Client: What surface of the target does this binder cover?

Consultant: It covers a mostly helical face of a bacterial HEPN domain-containing protein, where exposed hydrophobic side chains lie among charged ones, many of them acidic. The structures here are predictions, and every verdict on binding comes from scoring those models, not from measurement.

Client: The target sequence is: MVDNKFTEQYLIFIVKAKQDLVLVREVLGSNTIAPEILLFHLQQAVEKLIKSLLTYNQVKFPKTHDLDDLVELAEENNIELPPLIERLTELTPYAVETRYAILHDELHDITEMLSETESFLMFVEDRVKMQLNV

The starting nanobody is: QVQLVESGGGLVQAGGSLRLSCAASGYTEGLGAMGWYRQAPGKERELVAGIVLSSGSTYYADSVKGRFTISRDNAKNTVYLQMNSLKPEDTAVYYCAALSTTPDFTYYWGQGTQVTVSS

Co-folded model of the target and the binder:
Amino acid sequence: MVDNKFTEQYLIFIVKAKQDLVLVREVLGSNTIAPEILLFHLQQAVEKLIKSLLTYNQVKFPKTHDLDDLVELAEENNIELPPLIERLTELTPYAVETRYAILHDELHDITEMLSETESFLMFVEDRVKMQLNV
Amino acid sequence: QVQLVESGGGLVQAGGSLRLSCAASGYTEGLGAMGWYRQAPGKERELVAGIVLSSGSTYYADSVKGRFTISRDNAKNTVYLQMNSLKPEDTAVYYCAALSTTPDFTYYWGQGTQVTVSS
Repeated sequence: MVDNKFTEQYLIFIVKAKQDLVLVREVLGSNTIAPEILLFHLQQAVEKLIKSLLTYNQVKFPKTHDLDDLVELAEENNIELPPLIERLTELTPYAVETRYAILHDELHDITEMLSETESFLMFVEDRVKMQLNV
Repeated sequence: QVQLVESGGGLVQAGGSLRLSCAASGYTEGLGAMGWYRQAPGKERELVAGIVLSSGSTYYADSVKGRFTISRDNAKNTVYLQMNSLKPEDTAVYYCAALSTTPDFTYYWGQGTQVTVSS
């Protein structure tokens, strides 16, 4: 098995992505938490999951929140990504450029985006973990 | 908690088809994604197909693209894997899985159903 510093970092990205997802799941449907906060954490989770794949495959990447750039880098390095990633890259604006007005119309999309991100987590865990317990 | 029950496995000749079913019961409200994994003797378990329960978005491993189709029923409590053009290399125990964040990121697994493809 590969035993190098990248093994720890790619797992750390997964742990941190899960923390973002727990937050979103716990507050989903809240009347008091602004939807852009949930979308921000979804963007953060996806970013970390892509970076986990990049790190696992020993691909260096720039400091960026742009999910399209990270996806392009993964593809250039022959790292498989599921088709749902195309929808998830729509989260890029929520990293730092979120517009308040956009968030009022997307509560249904948050639930769907959460489920899409959870499916991506399953994919990433399959690719970076050698074994899952039965 | 969540219980998953697979059915539909069996013995089939190369080129044949099988349809696997996975019925979910219990606390299914927290499930966002499900998938089919397989494990051949002496090999690691691998994800072969995944589905987002709310949108129906799918994923397939390269080894099964164009041959396998994952789907769900209208109630989203049953997930299917249609396996066409089966090859001996598809021989494995197939497991349905669901990922729940409630409690903390737990994978729920079915008991597995054997698929054997003879040449």

How do the two fit together?

Consultant: I number each chain sequentially, without an antibody scheme. The binder's CDR2 lies against the target's Glu112, Ser115 and Glu116, while CDR3 reaches from the target's Lys18 and Arg25 across to Leu121, Met122 and Glu125. The binder's framework also covers the target's Asp126 and Leu132. Each mutant is compared with the template, the best design up to that point.

Client: What does Y107H in CDR3 do?

Consultant: It is far inferior by the score. The binder's Tyr107 rests on the target's Met122 and Glu125 and hydrogen-bonds to that glutamate. Histidine is shorter and more polar, so it may be unable to do both jobs. That is an inference, since the mutant has no reliable predicted pose.

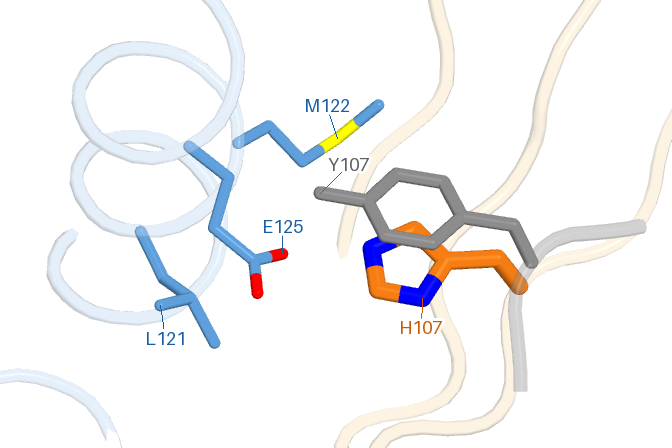
Y107H is overlaid on the template's pose near target Leu121, Met122 and Glu125, with the old side chain gray, the new one orange and target residues blue. Only one of the repeated predictions is pictured each time, with dashes for its possible hydrogen bonds; the description keeps to bonds found in a majority of the models.

Client: And Y107E at the same position?

Consultant: By the score, this too is far inferior. The model cannot place the binder with confidence. Glutamate removes the ring that covers the target's Met122 and would bring a negative charge toward Glu125, which probably trades a hydrogen bond for repulsion.

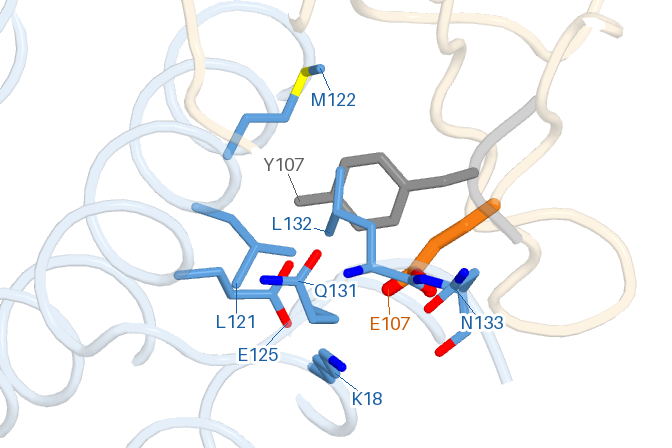
Y107E is shown with target residues including Met122, Glu125 and Leu132.

Client: What about S55T in CDR2?

Consultant: The mutant is far inferior to the template by the score. The binder's Ser55 touches the target's Glu112 and hydrogen-bonds to Glu116. Threonine keeps the hydroxyl, but its extra methyl may crowd the site or turn that hydroxyl away. No dependable pose emerges to settle the question.

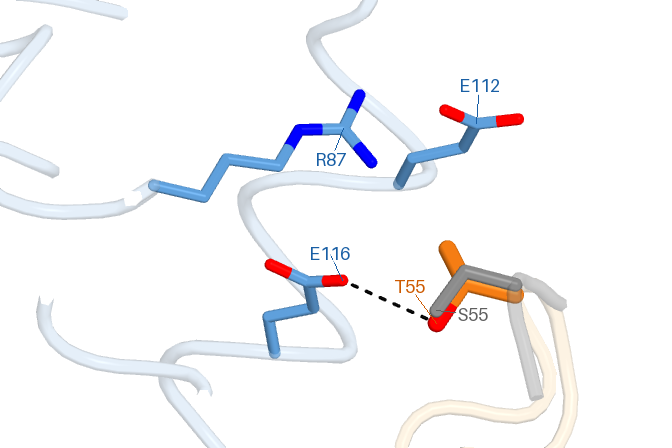
S55T is shown with target Arg87, Glu112 and Glu116.

Client: How does S54T/F105L/Y107F fare?

Consultant: It comes out far inferior by the score, and its placement is uncertain. In the template, the binder's Ser54 only grazes the target, whereas Phe105 lies against the target's Lys18, Leu21, Val22 and Leu121. Leucine would cover less of that patch, and phenylalanine at 107 lacks the hydroxyl that bonds to the target's Glu125. Either loss could matter, but three simultaneous replacements leave the cause open.

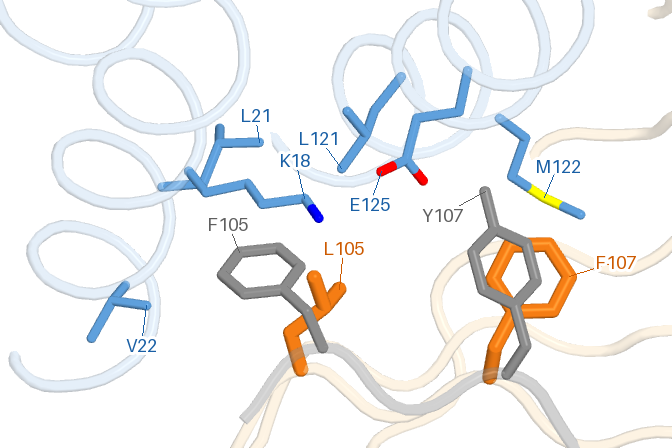
F105L and Y107F are overlaid on the template's pose beside target Lys18, Leu21, Val22, Leu121, Met122 and Glu125.

Client: What happens with V52I in CDR2?

Consultant: The score marks it as far inferior. The binder's Val52 sits against the target's Ser115 and Glu116, and with isoleucine the prediction settles on no clear pose. The difference is just one carbon, which suggests little spare room between this loop and the helix.

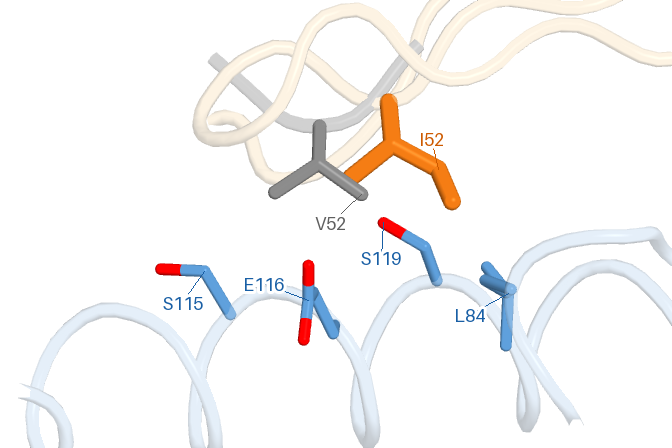
V52I is shown with target Leu84, Ser115, Glu116 and Ser119.

Client: And S55D/T101Y/D104N, across CDR2 and CDR3?

Consultant: That combination is far inferior by the score and yields no trustworthy pose. Aspartate at 55 would face two target glutamates, Glu112 and Glu116. Tyrosine adds considerable bulk where the binder's Thr101 bonds to the target's Arg25 and touches Glu118. The binder's Asp104 has no consistent contact to lose. Repulsion and crowding are both plausible, but I cannot separate them.

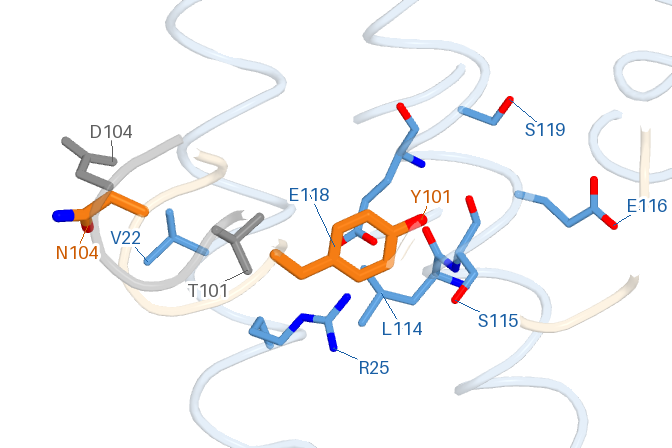
T101Y and D104N are overlaid on the template's pose near target residues including Val22, Arg25 and Glu118.

Client: What does T101S in CDR3 do?

Consultant: It is far superior by the score and becomes the template. The binder's Ser101 keeps the hydrogen bond to the target's Arg25 and now rests against that arginine, no longer against Glu118. Dropping the methyl may let the loop settle more comfortably between the two, although so modest a shift in contacts does not fully explain the gain.

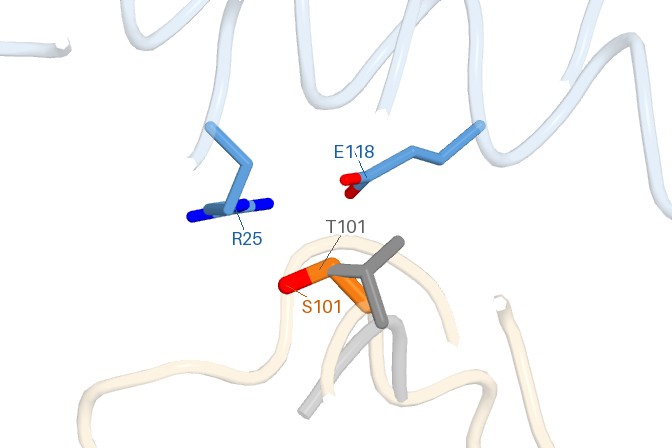
T101S is shown with target Arg25 and Glu118.

Client: How does V52I behave with Ser101 in place?

Consultant: Once more it is far inferior by the score. The valine's contacts with the target's Ser115 and Glu116 again give way to an uncertain pose. The same result on two templates supports the idea of a tight space.

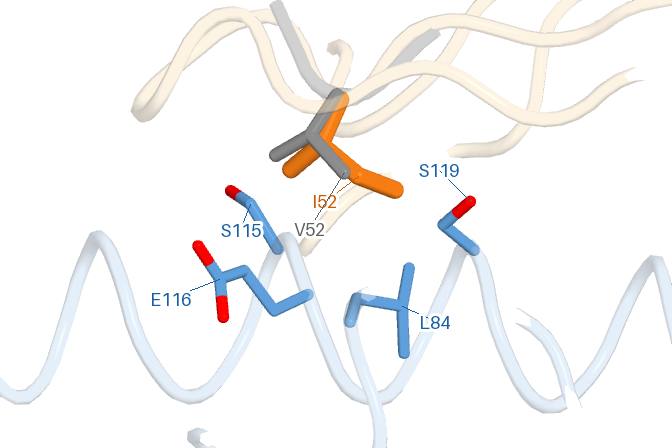
V52I is overlaid on the template's pose beside target Leu84, Ser115, Glu116 and Ser119.

Client: What about V52H/S101E/Y107R?

Consultant: Judged by the score, it is far inferior, with no convincing placement. Histidine enlarges position 52, and glutamate puts a charge near the target's Arg25. Arginine at 107 could in principle pair with the target's Glu125, but it gives up a ring that in this template touches Met122, Glu125 and Leu132. No single replacement can be blamed from this mutant.

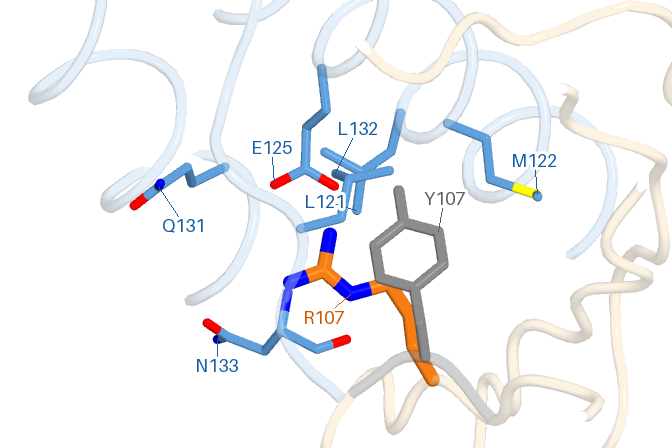
Y107R is overlaid on the template's pose near target residues including Met122, Glu125 and Leu132.

Client: And V52I/L99I/Y107S?

Consultant: This one is also far inferior by the score, and the pose is unresolved. The binder's Leu99, in CDR3, lies on the target's Glu118, Leu121 and Met122, and isoleucine would reshape that contact. Serine at 107 keeps a hydroxyl but loses the tyrosine's reach. Because V52I alone already causes a large drop, we learn little about the other two.

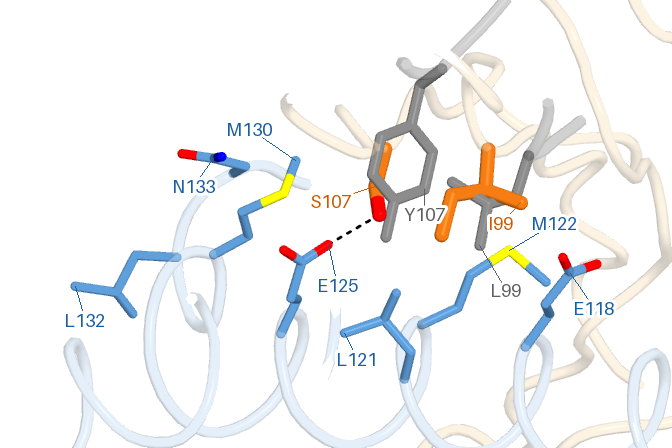
L99I and Y107S are shown with target residues including Glu118, Leu121, Met122 and Glu125.

Client: How does S101E do on its own?

Consultant: It is far inferior to the serine template by the score. The binder's Glu101 does form a salt bridge with the target's Arg25, in place of the serine's hydrogen bond, but it also comes close to the target's Glu118. Repulsion there, perhaps together with the longer side chain, seems to outweigh the pairing. A new charge has to suit all its neighbors.

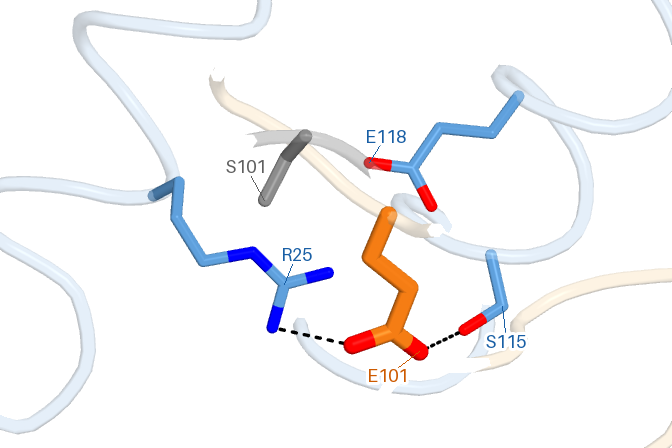
S101E is shown with target Arg25, Ser115 and Glu118.

Client: What does S54P in CDR2 do?

Consultant: The two designs are about level by the score, so the template stays. The binder's Pro54 rests on the target's Glu112 and Ser115, which the serine only brushes. The loop apparently tolerates the rigid ring, but closer contact brings no clear predicted benefit.

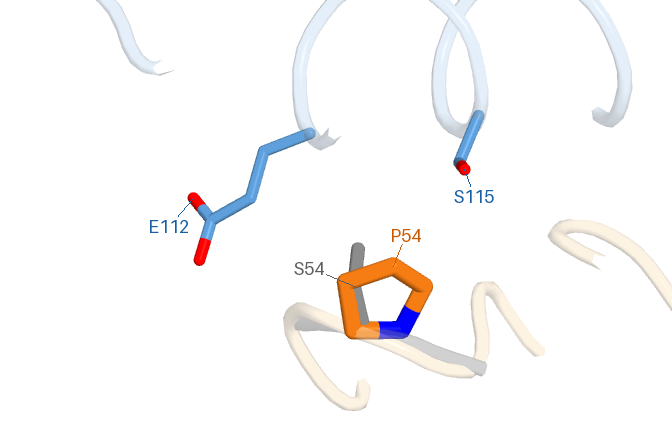
S54P is shown with target Glu112 and Ser115.

Client: What about F105Y in CDR3?

Consultant: This mutant is superior by the score and takes over as the template. The binder's Tyr105 retains the phenylalanine's contacts with the target's Lys18, Leu21, Val22 and Leu121, and adds packing and a hydrogen bond with Glu118. The ring presumably still serves the hydrophobic patch while the hydroxyl satisfies its acidic edge.

Other contacts shift too. The binder's Leu47 reaches the target's Met122, and its Tyr59 gains Leu84 and a hydrogen bond to the backbone of Ser119 while losing one to Arg127. The binder's Leu99 leaves the target's Glu118, and its Ser101 no longer bonds to Arg25. The gain may therefore reflect a wider resettling.

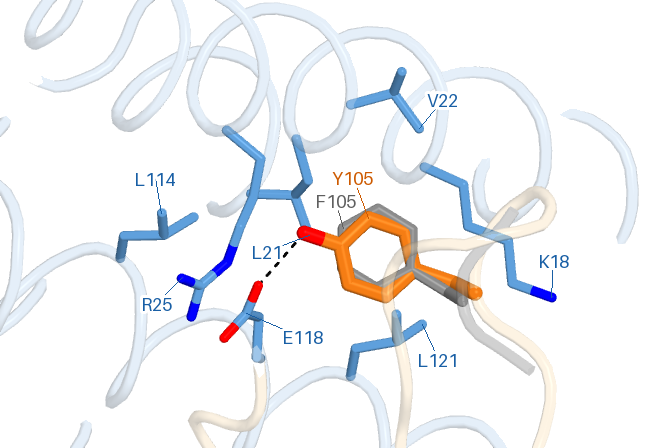
F105Y is shown with target residues including Lys18, Leu21, Val22, Glu118 and Leu121.

Client: And V52A/S54A/D104G?

Consultant: By the score it is superior, and all three replacements pass into the template. The binder's Ala52 keeps the valine's contacts with the target's Ser115 and Glu116. Its Ala54 touches the target's Thr111 as well as Glu112, and its Gly104, like the aspartate, only skims Lys18 and Val22.

The binder's Gly32, Leu53 and Ala54 all gain backbone hydrogen bonds to the target's Ser115, and its Ser55 now packs against Glu116. Less bulk may let the loops approach the helix, which would agree with the V52I results. Still, none of the three is isolated, so the credit is shared.

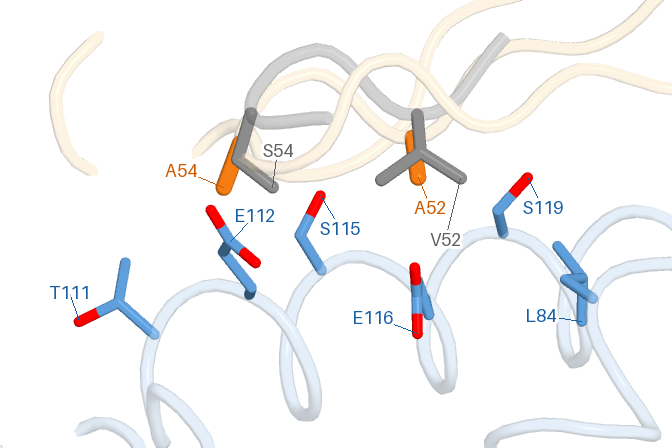
V52A and S54A are shown with target residues including Thr111, Glu112, Ser115 and Glu116.

Client: What happens with A33Y in CDR1?

Consultant: The result is far inferior by the score. The binder's Ala33 sits against the target's Glu118 and Ser119, whereas tyrosine touches Ser119 and Met122. The binder's Leu47 loses its contact with the target's Met122 and its backbone hydrogen bond to Asp126, and its Ala52 comes off Glu116. A new salt bridge from the binder's Glu44 to the target's Lys129 does not compensate. The large ring probably wedges the binder out of position.

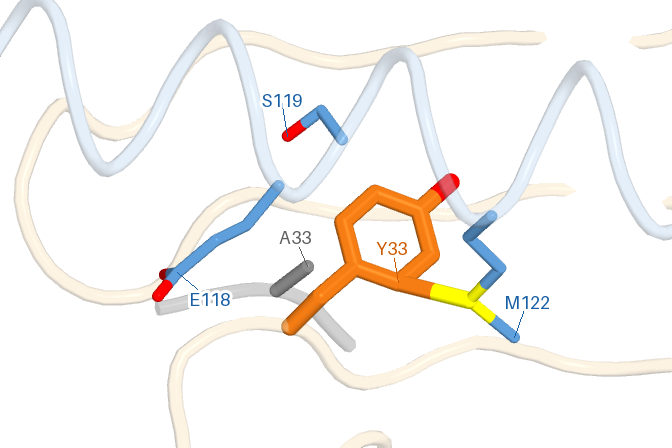
A33Y is shown with target Glu118, Ser119 and Met122.

Client: Which design is best overall?

Consultant: It is the one carrying V52A/S54A/T101S/D104G/F105Y, which is far superior to the start by the score and has a confidently predicted interface.

Its sequence is: QVQLVESGGGLVQAGGSLRLSCAASGYTEGLGAMGWYRQAPGKERELVAGIALASGSTYYADSVKGRFTISRDNAKNTVYLQMNSLKPEDTAVYYCAALSSTPGYTYYWGQGTQVTVSS

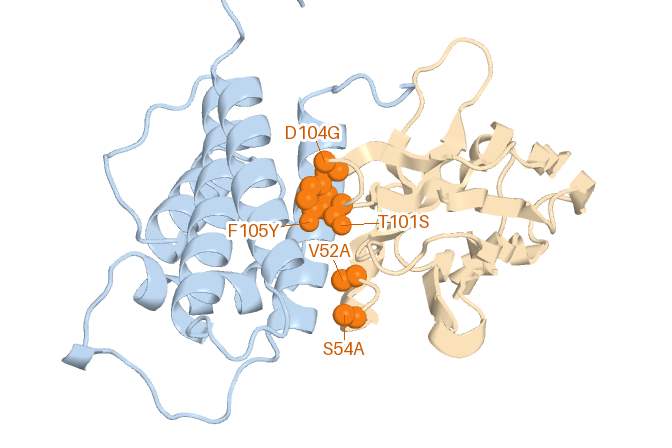
The final complex is shown with the target pale blue, the binder pale orange and the side chains that differ from the start as orange spheres.

Client: So what does this target want from a binder?

Consultant: The predictions favor tyrosine at binder positions 105 and 107, each with its ring on a hydrophobic patch and its hydroxyl on a target glutamate, Glu118 and Glu125 respectively. The binder's Tyr37, Leu47, Leu99 and Trp109 complete the cover over the target's Leu121, Met122 and Leu132, while its Tyr59 lies on Pro82, Leu84 and Phe123. Among these supporting residues, only Leu99 is varied, and never alone.

Along the target's helix from Glu112 to Ser119, the predictions favor small binder side chains: alanine at 33, alanine at 52 and 54 as part of a combined change, and serines at 55 and 57 bonding to the target's Glu116. Beside the target's Arg25, position 101 does best as a small, neutral serine.

They disfavor added bulk at binder positions 33, 52 and 55, giving up Tyr107, and placing acidic side chains next to the target's glutamates, even where a salt bridge is also on offer.